# Substitutions at a nanobody's interface with TsaE

Our starting design is a 118-residue nanobody modelled against helices and neighbouring loops of TsaE, a tRNA threonylcarbamoyladenosine biosynthesis protein from Flavobacteriaceae.

Target sequence: MELIYTEKELQKTANAILAEFSTNIFAFYAPMGAGKTTLIKALVKELGAVDEVSSPTFGLVNEYADTHGNPIAYHFDFYRLKDEMEALDFGLEDYFNVDAYIFMEWPEKIPSLLPDNVIAIKIEILDTTTRKISMV

Starting design: QVQLVESGGGLVQAGGSLRLSCAASGSTRSFVKSGWYRQAPGKERELVAAILLGTGSTYYADSVKGRFTISRDNAKNTVYLQMNSLKPEDTAVYYCAADDLKLKKFYWGQGTQVTVSS

Structure prediction before any mutation:
């Protein structure tokens, strides 16, 4: 699967990603400034998140909930992660088993902890407003 | 245990309409997505339409956009596919599907045949 999108197509692209894949665990490989966080926010909006609900435990994860307060997604940003032991210490592997979507930025910081069923998505910068996603 | 049962398939002339139904039995509380797939003989199974159950947002393949409409009735645990302006190229077995986030399982129905004659 390959998609090329602009900023105006961000929400439509998020919809297509969620429609296409039957897994809930996504890892985004992209350079700094590629729009990983912006795409993840569009994905959680498409899932029905009303607002960011919580202060992240340990500053590495944001929790999103639906209108009933049920968690529907977790957004991890591993950019500042020291090593994989820090991820184990905050219980990363337990999050892979919850009833929610998992979106990870900088998954190359935890290569040995990624589950087998992860969907790896690459984001390429084509120009100032245009991105390309593809499966790794 | 969840079962998906399709109905509404059949033979129709080109330009005609059909409405497919997918009734779910069992626990559906952890479904996050329902959709319709189709498989023509000798072709790969393809996604036709999906509905995200949290928001009601819909997705359509380009080949059916503007002709097909996915909808749901939460009270009946039923998802519909309204198919208008049918073409011979729409001839396939249509499968209902649902994604259960809690069980990490993707459910399939047994399929219903749609045949569009020219």
């Amino acid at each position: 699967m390959e998609l090329i999108y602009t900023e105006k197509e961000l929400q439509k692209t998020a919809n297509a990603i969620l429609a296409e894949f039957s897994t809930n665990i996504f890892a985004f490989y992209a350079p700094m400034g590629a729009g990983k966080t912006t795409l993840i926010k569009a994905l959680v909006k498409e899932l029905g998140a009303v607002d960011e609900v919580s202060s992240p435990t340990f500053g590495l994860v944001n929790e999103y909930a639906d209108t009933h307060g049920n968690p529907i997604a977790y957004h991890f940003d591993f950019y500042r992660l020291k090593d994989e032991m820090e991820a184990l210490d905050f219980g990363l592997e337990d999050y892979f088993n919850v009833d929610a979507y998992i979106f990870m930025e900088w998954p190359e910081k935890i290569p040995s902890l990624l589950p087998d069923n992860v969907i790896a998505i690459k984001i390429e910068i084509l120009d100032t407003t245009t991105r390309k996603i593809s499966m790794v | 245990q969840v079962q998906l049962v399709e109905s509404g398939g059949g033979l129709v002339q080109a330009g005609g309409s059909l409405r497919l139904s997918c009734a779910a039995s069992g626990s559906t509380r952890s479904f996050v997505k329902s959709g319709w797939y189709r498989q023509a003989p000798g072709k790969e199974r393809e996604l036709v339409a999906a509905i995200l159950l949290g928001t009601g947002s819909t997705y359509y393949a380009d080949s059916v956009k503007g002709r097909f409409t996915i909808s749901r009735d939460n009270a009946k645990n039923t998802v519909y596919l309204q198919m208008n302006s049918l073409k011979p190229e729409d001839t396939a077995v249509y499968y209902c599907a649902a994604d259960d986030l809690k069980l990490k399982k993707f459910y399939w129905g047994q399929g219903t045949q749609v045949t569009v004659s020219s």

Numbering is sequential along each chain, without an antibody scheme. Every structure and binding outcome here is computed, and none is measured.

In the binder's CDR1, Lys33 hydrogen-bonds to the backbone of target Leu18, Ala19 and Phe21. CDR2 lies around target Ala19 and Glu46, while CDR3 reaches target Ser22, Asn24 and the stretch from Val98 to Tyr101. This is our first working design.

## 1. K33H+T58S

Binder Lys33 makes those backbone bonds, and Thr58 grazes target Asn15. Would you expect K33H+T58S to improve, impair or maintain binding?

It likely impairs it severely, and the prediction yields no reliable pose. Histidine may be too short to replace lysine, though the two substitutions cannot be judged separately.

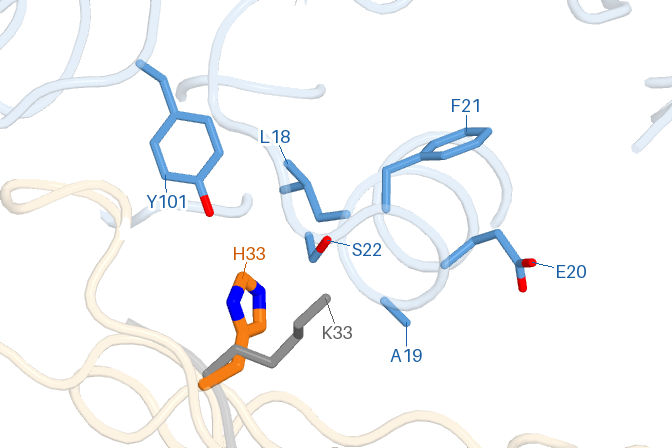
K33H overlaid on the earlier pose, with the old side chain gray, the new one orange and target residues, including Leu18, Ala19 and Phe21, blue. These views use one predicted model apiece and draw its polar contacts as dashes; a bond that most other predictions lack is treated as absent in the text.

## 2. S57I

Binder Ser57 hydrogen-bonds to target Glu46. Does S57I reduce predicted affinity?

Yes, it reduces it sharply, leaving no convincing placement. Isoleucine has no side-chain donor, and its branched hydrocarbon probably suits the neighbouring carboxylate poorly.

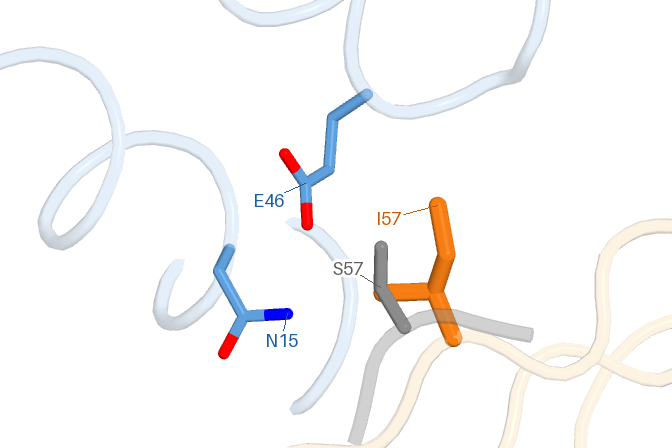
S57I beside target Asn15 and Glu46.

## 3. T55I+K102D

Binder Thr55 hydrogen-bonds to the backbone of target Glu46, and binder Lys102 rests against target Asp99. Does the T55I+K102D variant show enhanced predicted affinity over the working design?

No, it is greatly diminished, and the pose becomes uncertain. Removing a hydroxyl or bringing two acids together could each be responsible.

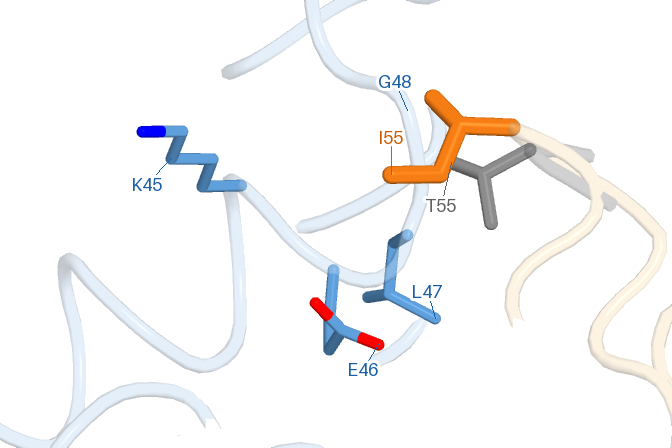
T55I with target Lys45 through Gly48.

## 4. S57R+K104T

Binder Ser57 bonds to target Glu46, and binder Lys104 to the backbone of target Val98. With S57R+K104T, is modelled binding tightened or loosened?

Much loosened, by the look of it, with no dependable complex to inspect. Arginine may be too long despite its complementary charge, or threonine too short to reach the backbone.

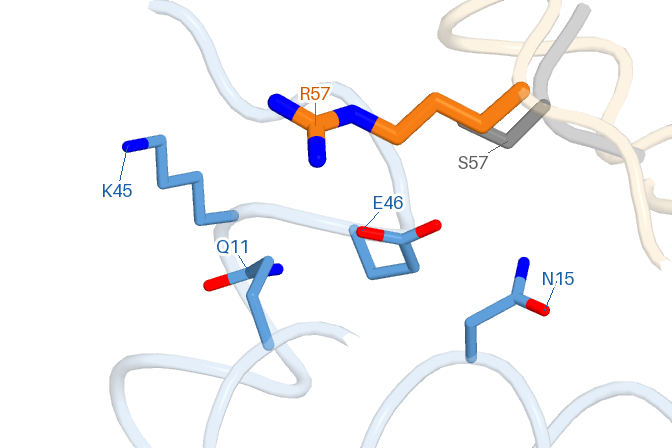
S57R near target Asn15, Lys45 and Glu46.

## 5. K102R

Binder Lys102, in CDR3, leans on target Asp99. Does K102R sacrifice predicted binding strength?

No, strength is roughly preserved. Arginine keeps the contact, presumably because it too is long and positive. The working design keeps lysine.

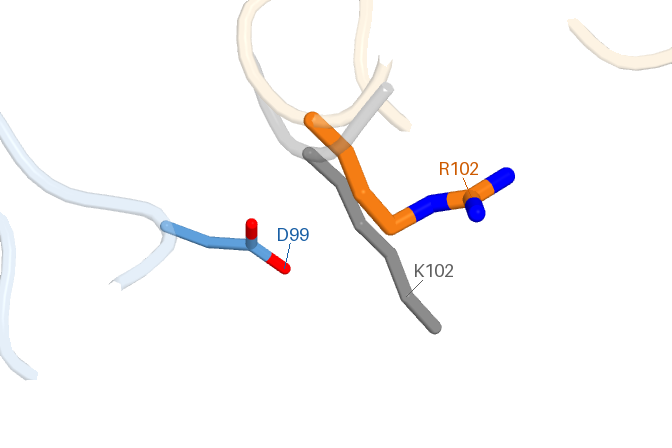
K102R beside target Asp99.

## 6. A50G

Binder Ala50, in CDR2, only brushes target Ala19. Does A50G favour binding or disfavour it?

It strongly disfavours it in the prediction. Gly50 makes no consistent contact, and binder Lys33 loses its bond to the target's Ala19 backbone. The methyl group may help hold the surrounding surface in shape, so alanine stays.

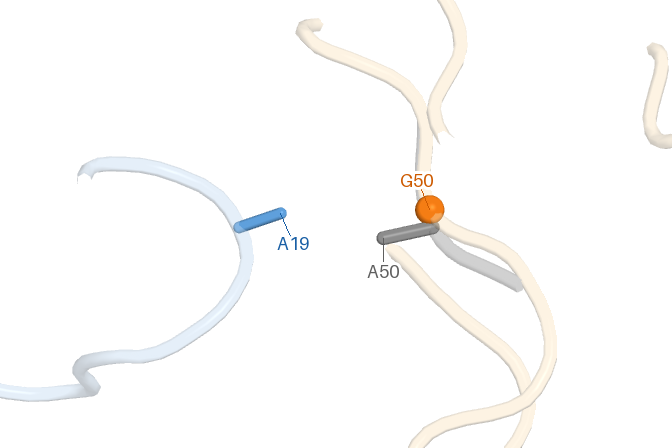
A50G beside target Ala19.

## 7. L52I+D99Y

Binder Leu52 touches target Leu18 and Glu46, while the binder's own Asp99, in CDR3, touches target Ser22. Does L52I+D99Y improve, impair or maintain binding?

It is predicted to improve it, and this variant becomes the working design. Ile52 retains target Leu18, while Tyr99 covers target Ser22 and Thr23 and hydrogen-bonds to Asn24. Binder Ala50 and Thr55 gain packing, and binder Lys104 forms a salt bridge with target Asp99. Tyrosine's reach plausibly helps, but the credit belongs to the pair.

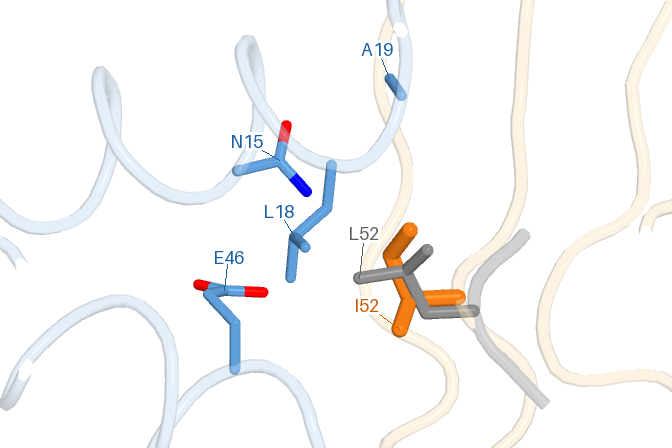
L52I among target Leu18, Ala19 and Glu46.

## 8. S57H

Binder Ser57 now hydrogen-bonds to target Asn15 and Glu46. Does S57H reduce predicted affinity?

No, it raises it, and the substitution is carried forward. His57 both bonds to and lies against target Glu46. Binder Tyr59 gains contact with target Glu20, although binder Ala50 loses its packing. Histidine seems to add surface while retaining the donor that isoleucine lacks.

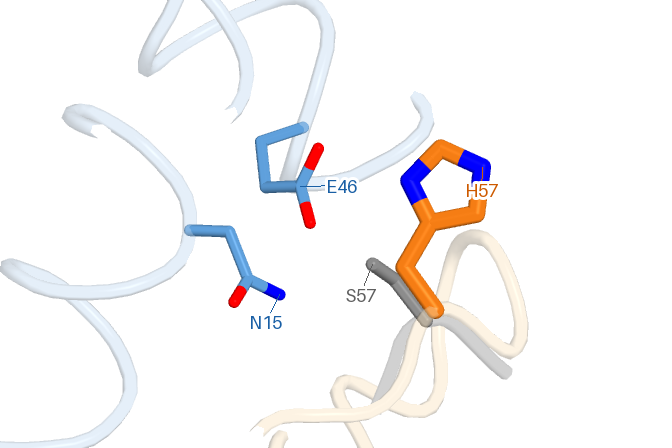
S57H with target Asn15 and Glu46.

## 9. I52V+Y59F

Binder Ile52 contacts target Leu18 and Glu46. Binder Tyr59 lies across target Ala16, Ala19 and Glu20, hydrogen-bonding to the glutamate. Does I52V+Y59F show enhanced computed affinity?

No, it is heavily diminished, and no trustworthy pose emerges. Valine's shorter reach, the missing hydroxyl or both may undermine CDR2.

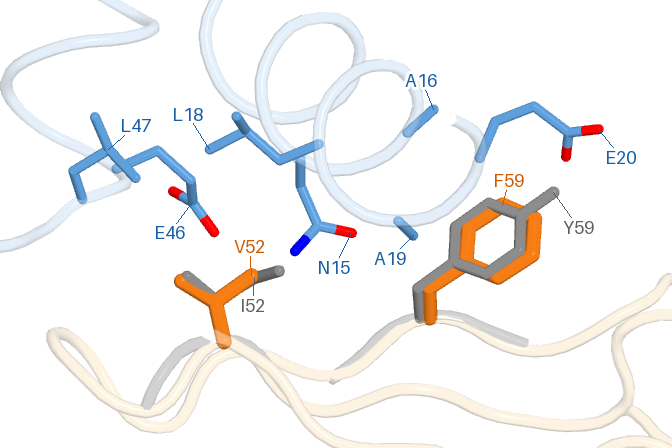
I52V+Y59F near target Ala16, Leu18, Ala19, Glu20 and Glu46.

## 10. Y59F+Y99W

Binder Tyr59 has those same contacts, and binder Tyr99 covers target Ser22 and Thr23. With Y59F+Y99W, is predicted binding tightened or loosened?

Seemingly neither, so the working design stands. Phe59 keeps the target alanines but loses Glu20, while Trp99 extends to target Asn24 and Tyr101. This casts suspicion on valine in the previous variant, although tryptophan could be offsetting a cost of Y59F.

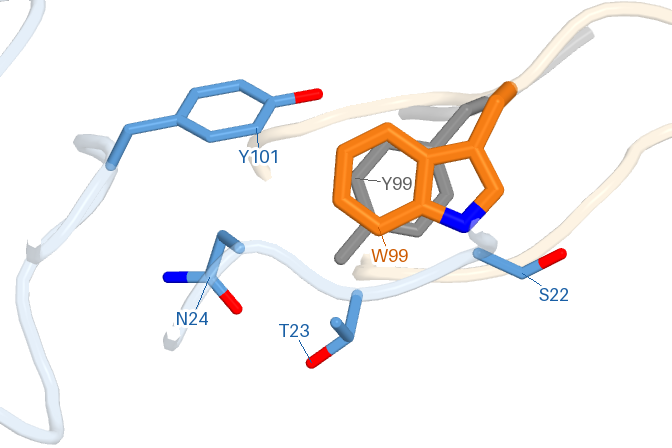
Y99W with target Ser22, Thr23, Asn24 and Tyr101.

## 11. Y59N

Binder Tyr59 spans the target helix from Ala16 to Glu20. Does Y59N sacrifice binding strength?

Yes, predicted strength falls. Asn59 hydrogen-bonds to target Asn15 and still touches Ala19, but gives up Ala16 and Glu20. The binder's framework Leu47 also loses target Glu20. A new polar contact apparently cannot replace the ring's coverage.

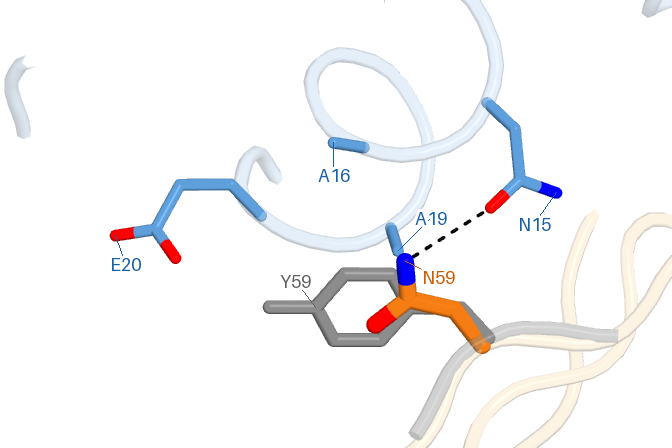
Y59N against target Asn15, Ala16, Ala19 and Glu20.

## 12. L101K

Binder Leu101, in CDR3, nestles among target Asn24, Asp99, Ala100 and Tyr101. Does L101K favour modelled binding or disfavour it?

It disfavours it greatly. Lys101 keeps those neighbours, adding a backbone hydrogen bond with target Asn24 and a salt bridge with target Asp99. Binder Ser30 also bonds to that aspartate, while binder Lys104 loses its bridge. These contacts hardly explain the drop; partly burying a charge might.

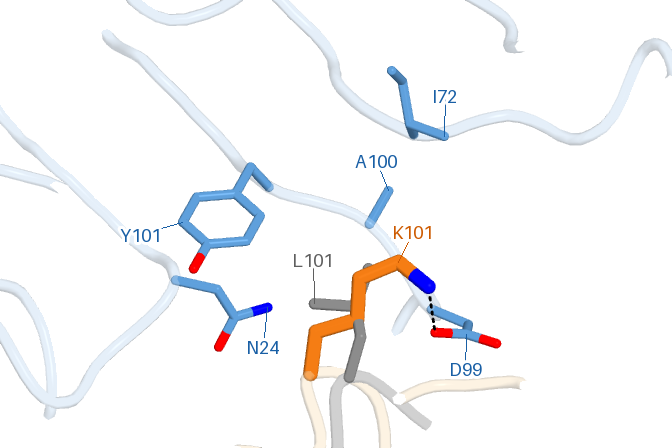
L101K among target Asn24, Ile72, Asp99, Ala100 and Tyr101.

## 13. G54F+F106W

Binder Gly54, in CDR2, skims target Leu47 and Gly48, and binder Phe106, in CDR3, rests on target Ser22. Would you expect G54F+F106W to improve, impair or maintain binding?

It is predicted to impair it badly. Phe54 presses against both neighbours, and Trp106 hydrogen-bonds to the target's Ser22 backbone. Despite some gains nearby, binder Lys33 and Thr55 lose their bonds to the backbone of target Ala19 and Glu46, respectively, and binder Tyr99 leaves target Ser22. Either bulky ring may be shifting the binder.

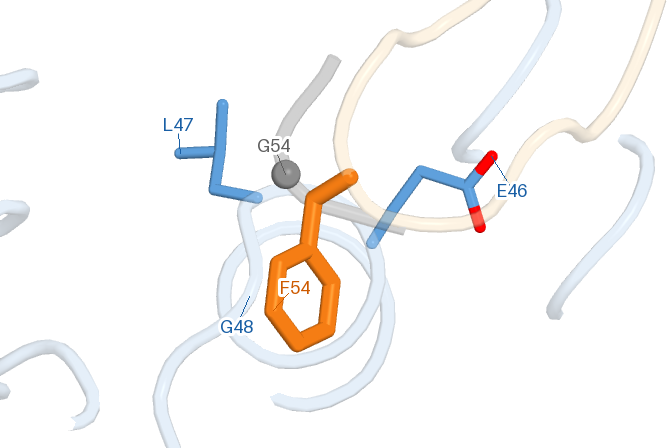
G54F beside target Glu46, Leu47 and Gly48.

## 14. I52M+F106Y

Binder Ile52 meets target Leu18 and Glu46, and binder Phe106 meets target Ser22. Does I52M+F106Y reduce expected affinity?

Yes, it reduces it. Both replacements keep their partners, but binder Lys33 loses its bond to the target's Ala19 backbone, and binder Tyr59 its packing against target Glu20. Either change of shape could disturb the fit.

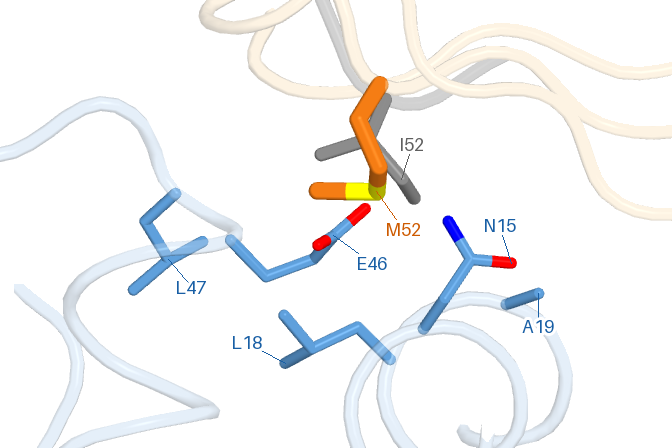
I52M among target Leu18, Ala19 and Glu46.

## 15. F106D

Binder Phe106 sets a nonpolar ring against target Ser22. Does the F106D variant show enhanced predicted affinity?

Yes, it is enhanced, and the substitution is kept. Asp106 hydrogen-bonds to target Ser22, although binder Tyr59 loses packing against target Glu20. A compact acceptor probably suits this polar loop better than a large ring.

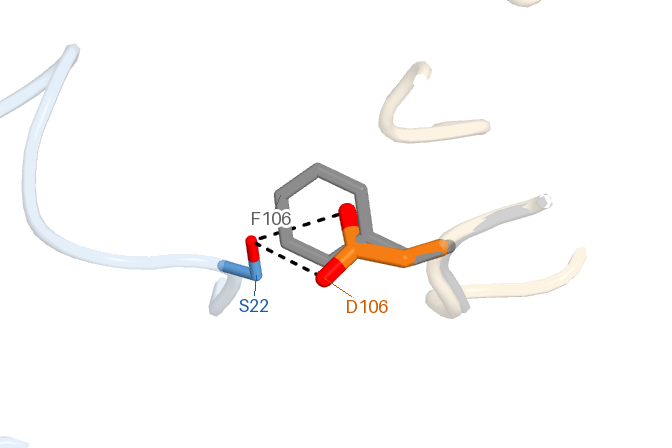
F106D beside target Ser22.

## What this target wants

The best design carries L52I+S57H+D99Y+F106D and is predicted to bind far better than the start, in a confidently modelled pose.

Final design: QVQLVESGGGLVQAGGSLRLSCAASGSTRSFVKSGWYRQAPGKERELVAAIILGTGHTYYADSVKGRFTISRDNAKNTVYLQMNSLKPEDTAVYYCAAYDLKLKKDYWGQGTQVTVSS

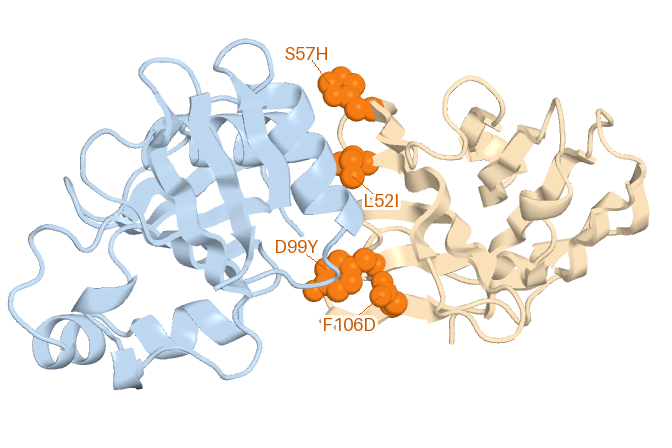
The final complex, with the target pale blue, the binder pale orange and the substituted side chains as orange spheres.

Along the target's helices, the predictions favour binder Lys33 and Thr55 bonding to backbone, Ala50 with its methyl group, and an aromatic ring at 59. Facing target Glu46, binder position 57 does best with histidine, a moderately sized donor. Isoleucine at binder 52 covers target Leu18, though its benefit appears only together with Tyr99.

Across the target's loops, they favour binder Tyr99 for reach, nonpolar Leu101, long positive side chains at 102 and 104 near target Asp99, and aspartate at 106 facing target Ser22.

They argue against glycine at binder 50, a hydrocarbon side chain at 57, a short polar one at 59 and lysine at 101. Extra bulk at 54 or 106 is also suspect, though tested only in pairs: the modelled complex can gain new contacts and still fare worse when established ones give way.